# Designing a nanobody against a VRR-NUC domain protein

The target was a VRR-NUC domain-containing protein from Alphaproteobacteria.

Target sequence: MSFRVLDALPALVHRFGETVNKVPDDRNGRLGLENKKVMGFKTGGGKAIGLDVYPANLDCVRLWIEPPAPPPMAGIILLEPKKCADLRRRELSALADAKGIYIEAKSRTAFEALLEWYS

Starting nanobody, numbered sequentially along the chain: QVQLQESGGGLVQAGGSLRLSCAASGRIFSDEAMGWFRQAPGKEREFVAAVSWSSGRTYNADSVKGRFTISRDNAKNTVSLQMNSLKPEDTAVYYCAAGFLIAGGLFLPIYWGQGTQVTVSS

Backbone model:
């Protein structure tokens, strides 16, 4: 069984509560959430974390976190820096413009270890 | 955390109507949605309908458009599914879900109810 966005998202909501990157509805009534590609959160220590929810990436778990990169951890893969306009929201700006460390968590165990390390 | 409690399932004749309700305990955030999925015997669980918690905008699967209406009551933390013109093909276990709407209009469920059986007889 692969580790996917749907497996990771409940843990982020449980740990950090509601997302911080609201997108306003457009004037034609289309929900801003329908264009959301990042589910952004703040840790208790005030650091940003973003879950990549772009439709093509739902079958894996990829995240942005604030520097520095985590130490080597089993199941955590550092990926090429990645830009996403959704990260330019004030609440996530520490991750914007490729400033965020873009990573993949290959398993629930790896993901939970990463979150424990990242506060 | 959100816990979901469904009600309203049962047996109904084809052409009839049924109303499902789902009560959520815990907080539903403004950028979340609630909705319904169903699973018929031998089939994968499929999306039925969802409603955005903040805007009230609704989304329906093509197979139920014009027949099913989802609605919400933010004050009572409930979502309901009015099912009209029921067909034997609508027979399934119906699951309430809470989660997020994301790009492309996709509903990502996080929390699930236990399911309620809907059986439509000919």

Every structure and effect described here came from comparing computer predictions of the interface, and none was measured.

## The CDR3 loop and its neighbours

The first mutant carried F29R and A103Y, and it was predicted to associate more readily than the starting design. In CDR1, R29 kept the old contact with target E18 and added a salt bridge. In CDR3, the tyrosine reached well beyond the alanine, to target K37, Y54 and P55, while its backbone hydrogen bonding moved from target E34 and K36 to L33. Either edit could have helped, and together they became the running best.

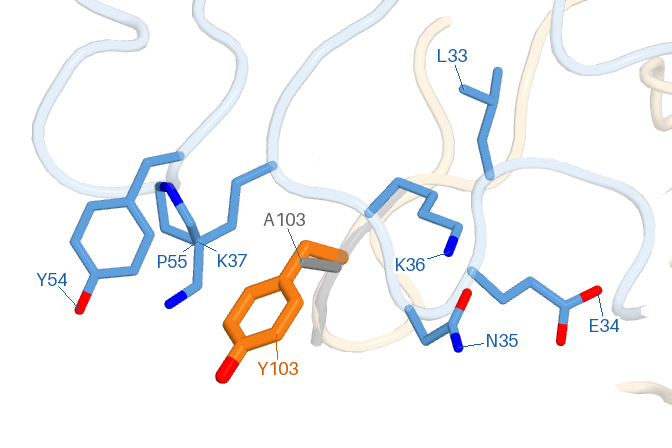
A103Y beside target L33, K37, Y54 and P55, with the old side chain gray, the new one orange and target residues blue. These views use one predicted model apiece and draw its polar contacts as dashes; the description keeps to bonds found in a majority of the models.

The binder bearing F100L was predicted to underperform the running best by a wide margin. The phenylalanine had lain among target L9, V13, T19, L33 and M39, and with leucine the binder could not be placed reliably. This mostly hydrophobic patch probably needed the broad ring, so F100 stayed.

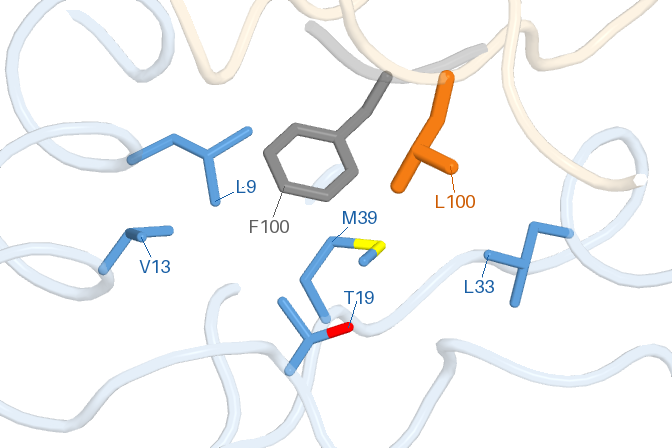
F100L with target L9, V13, T19, L33 and M39.

Given L101I and I110V, predicted binding stayed about level. Residue 101 still rested against target E34, and V110 added target V13 to L9 and P10, although binder F100 lost touch with L9. These conservative swaps seemed to trade contacts evenly, and neither was adopted here.

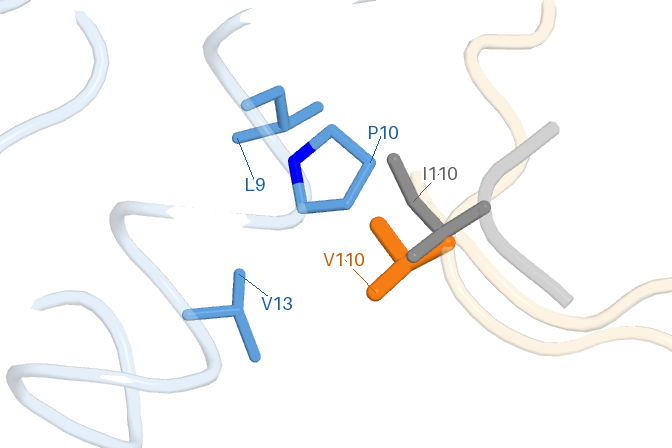
I110V with target L9, P10 and V13.

The mutant with R29I, S52N and I102Y was expected to associate far less readily and was discarded. It gave no trustworthy pose. The old residues had supplied a salt bridge to target E18, a hydrogen bond to E34 and hydrophobic contact with L33, V53 and L58, respectively. Tyrosine may have crowded that last site, but the three edits could not be separated.

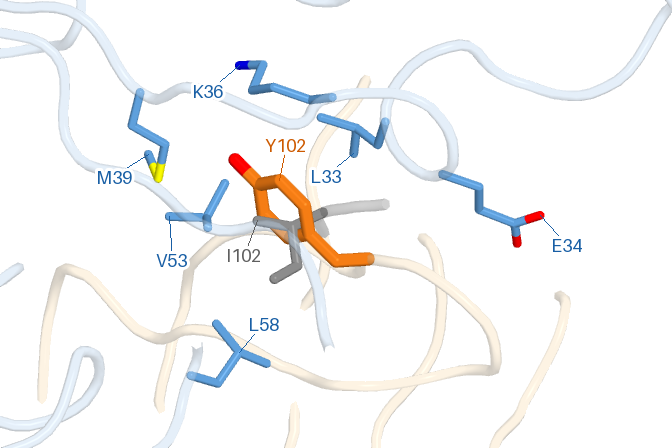
I102Y amid target L33, M39, V53 and L58.

## The CDR2 edge and the CDR3 side chains

With S55G alone, the binder outperformed the running best in the model and replaced it. This CDR2 serine had only grazed target E34, and the glycine made no lasting contact, while binder Y103 gained a backbone hydrogen bond to target K36. Direct contacts at 55 did not explain the gain; glycine may have let the loop turn more comfortably.

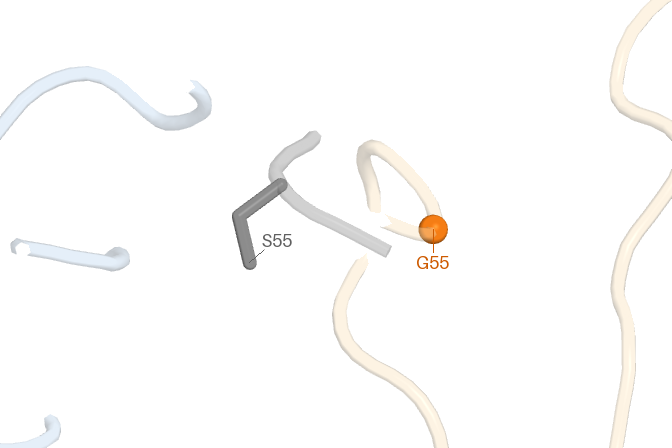
S55G, with the old binder laid onto the new pose and no target residue near enough to draw.

Given F100M and Y103A, predicted binding dropped steeply, and both were rejected. Methionine touched target L33 and M39 but gave up L9 and V13. Alanine kept target P55 but lost N35, K37 and Y54. Removing two rings plausibly left too little surface covered.

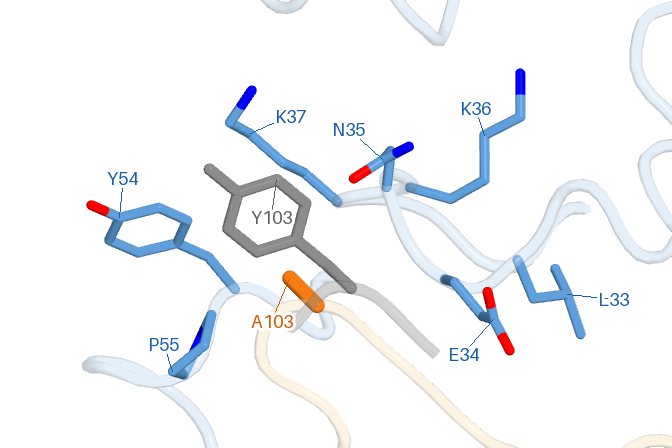
Y103A beside target N35, K37, Y54 and P55.

The mutant combining L101F, L108T and I110V was modelled as associating far less readily, so it was set aside. The binder shifted, F101 only brushed target L33 and E34, and V110 traded target L9 for V13. T108 still met target L6 and L9, but now offered a hydroxyl to a greasy helix. That mismatch, or the bulk at 101, could have been responsible.

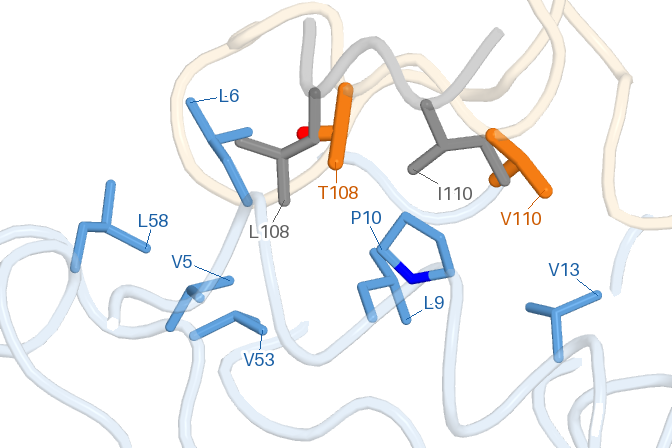
L108T and I110V near target L6, L9, P10 and V13.

The binder bearing L106I and I110V was predicted to outperform the running best and took its place. L106 had scarcely reached target L58, whereas isoleucine settled against both P55 and L58. V110 spanned target L9, P10 and V13, and the backbone of binder W53 gained a hydrogen bond to target D25. Since I110V had also appeared in a level result, L106I was the more tempting explanation, but it was never tried alone.

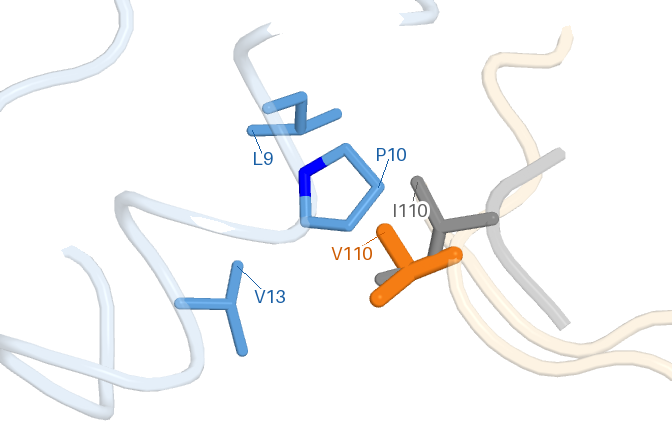
I110V against target L9, P10 and V13.

## Around the target's D25 and E34 loops

Given S52K and I106M, computed binding fell sharply, and the running best stood. The small serine had sat lightly by target D25 and E34. Lysine formed no salt bridge with either and instead skimmed G29 and R30, while binder W53 and S54 lost their backbone bonds to D25. Methionine also let go of target P55, so the damage could have come from either loop.

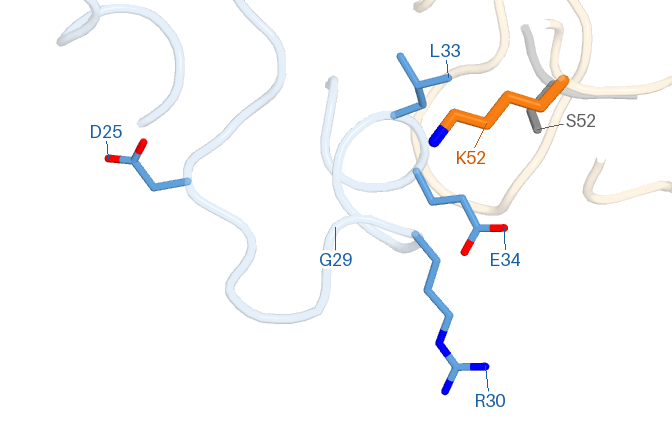
S52K near target D25, G29, R30 and E34.

The D31L and Y103D mutant was predicted to associate less readily and was not kept. Leucine could not replace the aspartate's hydrogen bond to target T19 and made no steady contact. D103 gained a salt bridge to target K37 but abandoned Y54 and P55, and the CDR2 bonds to target D25 disappeared. The new charge pair apparently could not repay those losses.

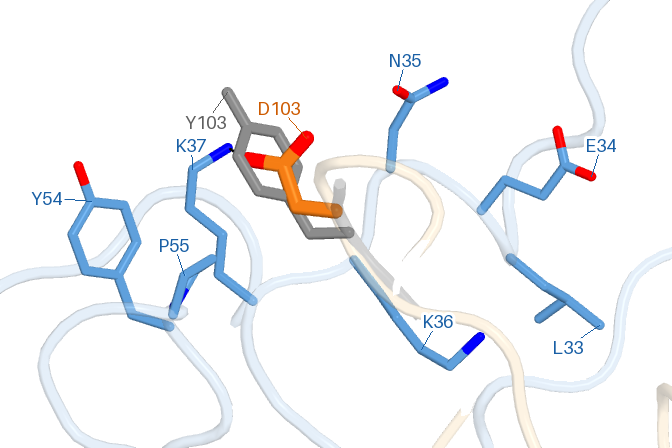
Y103D beside target K36, K37, Y54 and P55.

The binder bearing I102L and Y103A fell far short of the running best in the prediction and was dropped. Leucine exchanged target M39 for L33, alanine retained only a backbone bond to target E34, and the whole binder moved. Both mutants containing Y103A had fared badly, suggesting that the ring mattered, although each carried another edit.

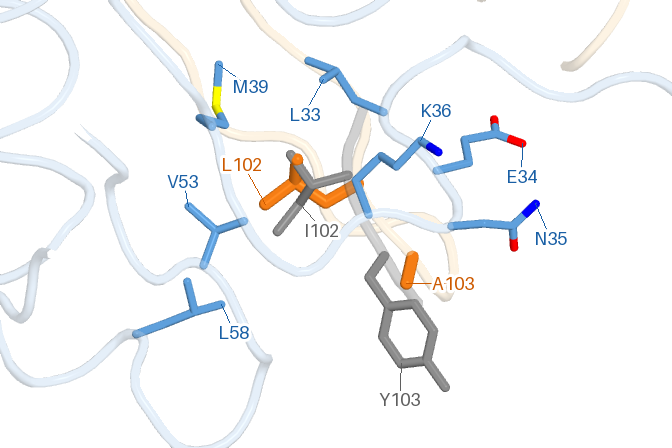
Y103A and I102L among target L33, E34, M39 and V53.

Given R57Y, predicted binding dropped, so the arginine stayed. From CDR2 it had formed salt bridges with target D25 and E34 and leaned on L31. Tyrosine touched only target G29, and nearby binder Y59 lost its hydrogen bond to E34. This single edit suggested that the acidic patch preferred a long, positively charged partner.

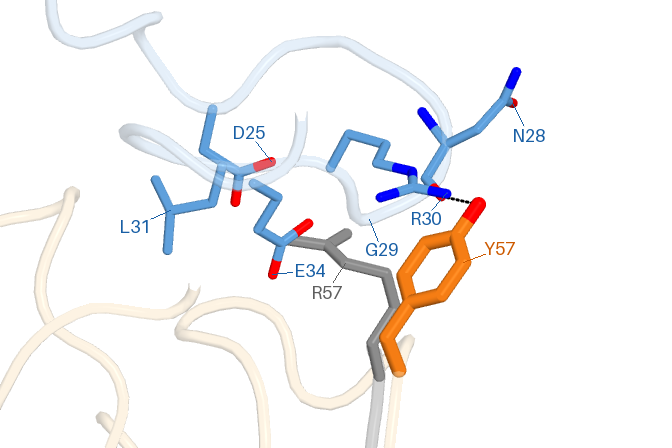
R57Y near target D25, G29, L31 and E34.

## The middle of CDR3 and the CDR1 rim

The mutant with Y103E and L108Y was expected to associate far less readily and was rejected. No dependable pose emerged, so there were no new contacts to read. Glutamate removed the ring that had covered target Y54 and P55, and tyrosine may have been too large for the leucine's place by target L6 and L9.

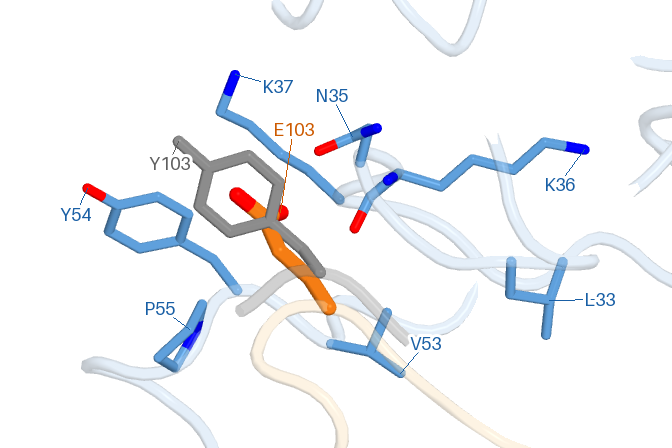
Y103E near target K36, K37, Y54 and P55.

The binder bearing L101G greatly underperformed the running best in the model, and leucine was retained. Glycine made backbone hydrogen bonds to target L31 and L33, but the side-chain contact with E34 vanished, as did the CDR2 bonds to target D25. Since isoleucine had been tolerated in an earlier pair, an aliphatic side chain here probably helped hold the loop in shape.

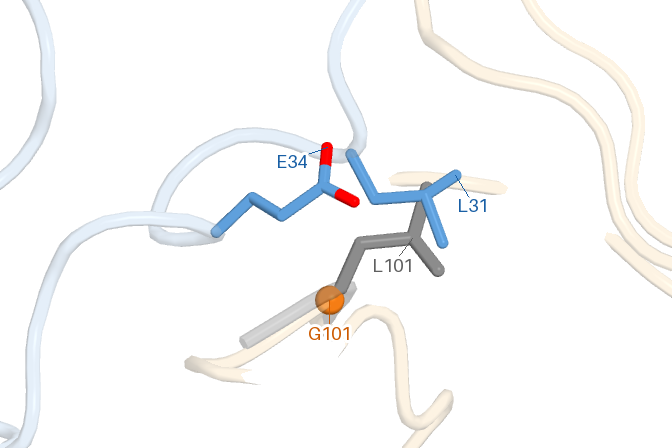
L101G with target L31 and E34.

Given D31E and I102K, predicted binding plunged, and neither edit was kept. The longer acid lost target T19 and K22. Lysine left the hydrophobic target residues M39 and V53 for E34 and the K36 backbone. The binder shifted, and its framework residue E44 met target S2 and R4. A charge at 102 may have displaced it, although D31E could have contributed.

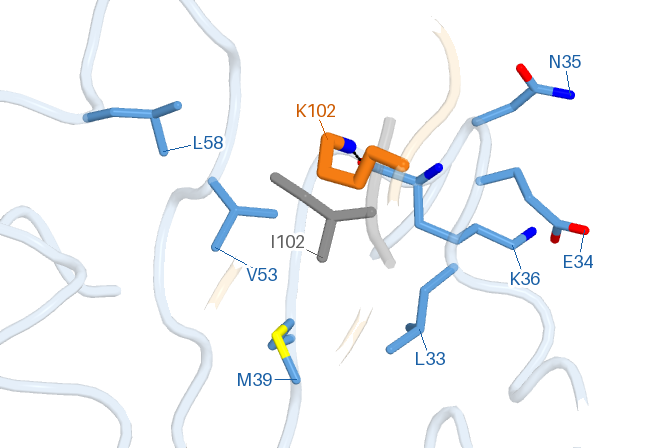
I102K among target E34, K36, M39 and V53.

The I102V and L108F mutant was modelled as associating far less readily and was passed over. Valine still touched target M39 and V53, while phenylalanine swapped target L6 for V5 and L58, keeping L9. Binder W53 lost target D25. These contacts hardly explained so large a drop; the hydrophobic surface may have been particular about shape.

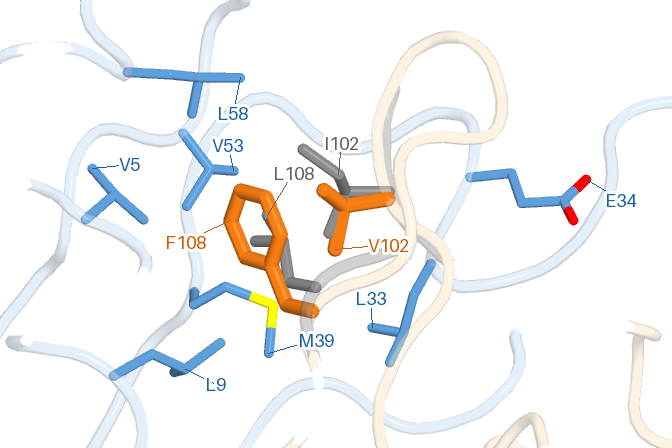
L108F and I102V near target V5, L9, M39, V53 and L58.

The binder bearing R29N, D31N and G104K was predicted to outperform the running best, and all three edits were adopted. N29 touched target E18, as the arginine had, whose salt bridge was by then already gone. N31 traded target T19 and K22 for a hydrogen bond to the N21 backbone and contact with L33. K104, like the glycine, only grazed target E34. The contacts singled out no cause.

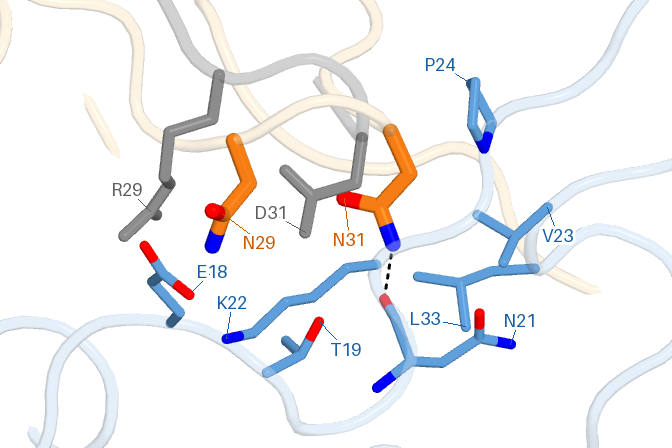
D31N and R29N near target E18, T19, N21, K22 and L33.

## What this target wanted

That mutant was the overall best, with a confidently modelled interface and far better predicted binding than the start. It carried F29N, D31N, S55G, A103Y, G104K, L106I and I110V.

Final nanobody: QVQLQESGGGLVQAGGSLRLSCAASGRINSNEAMGWFRQAPGKEREFVAAVSWSGGRTYNADSVKGRFTISRDNAKNTVSLQMNSLKPEDTAVYYCAAGFLIYKGIFLPVYWGQGTQVTVSS

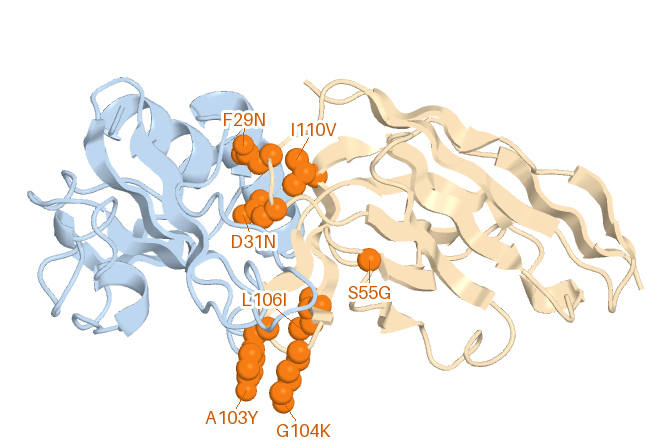
The final complex, with the target pale blue, the binder pale orange and side chains that differ from the start as orange spheres.

The predictions favored a closely fitted, hydrophobic CDR3. Binder F100 covered target T19, L33 and M39, L101 lay against E34, and I102 met M39 and V53. A ring at 103 and isoleucine at 106 shared the surface around target Y54, P55 and L58, while L108 and V110 lined the helix from target L6 to V13.

Around that core they favored polar partners. Binder R57 and Y59 engaged target E34, small serines at 52 and 54 bonded to target D25, and glycine suited position 55. Asparagines at 29 and 31 fitted the rim near target E18 and N21.

The clearest things to avoid, each tried alone, were leucine at 100, glycine at 101 and tyrosine at 57. Combined edits also argued, less directly, against enlarging 52, replacing I102 or L108, and giving up the ring at 103 for alanine or an acid.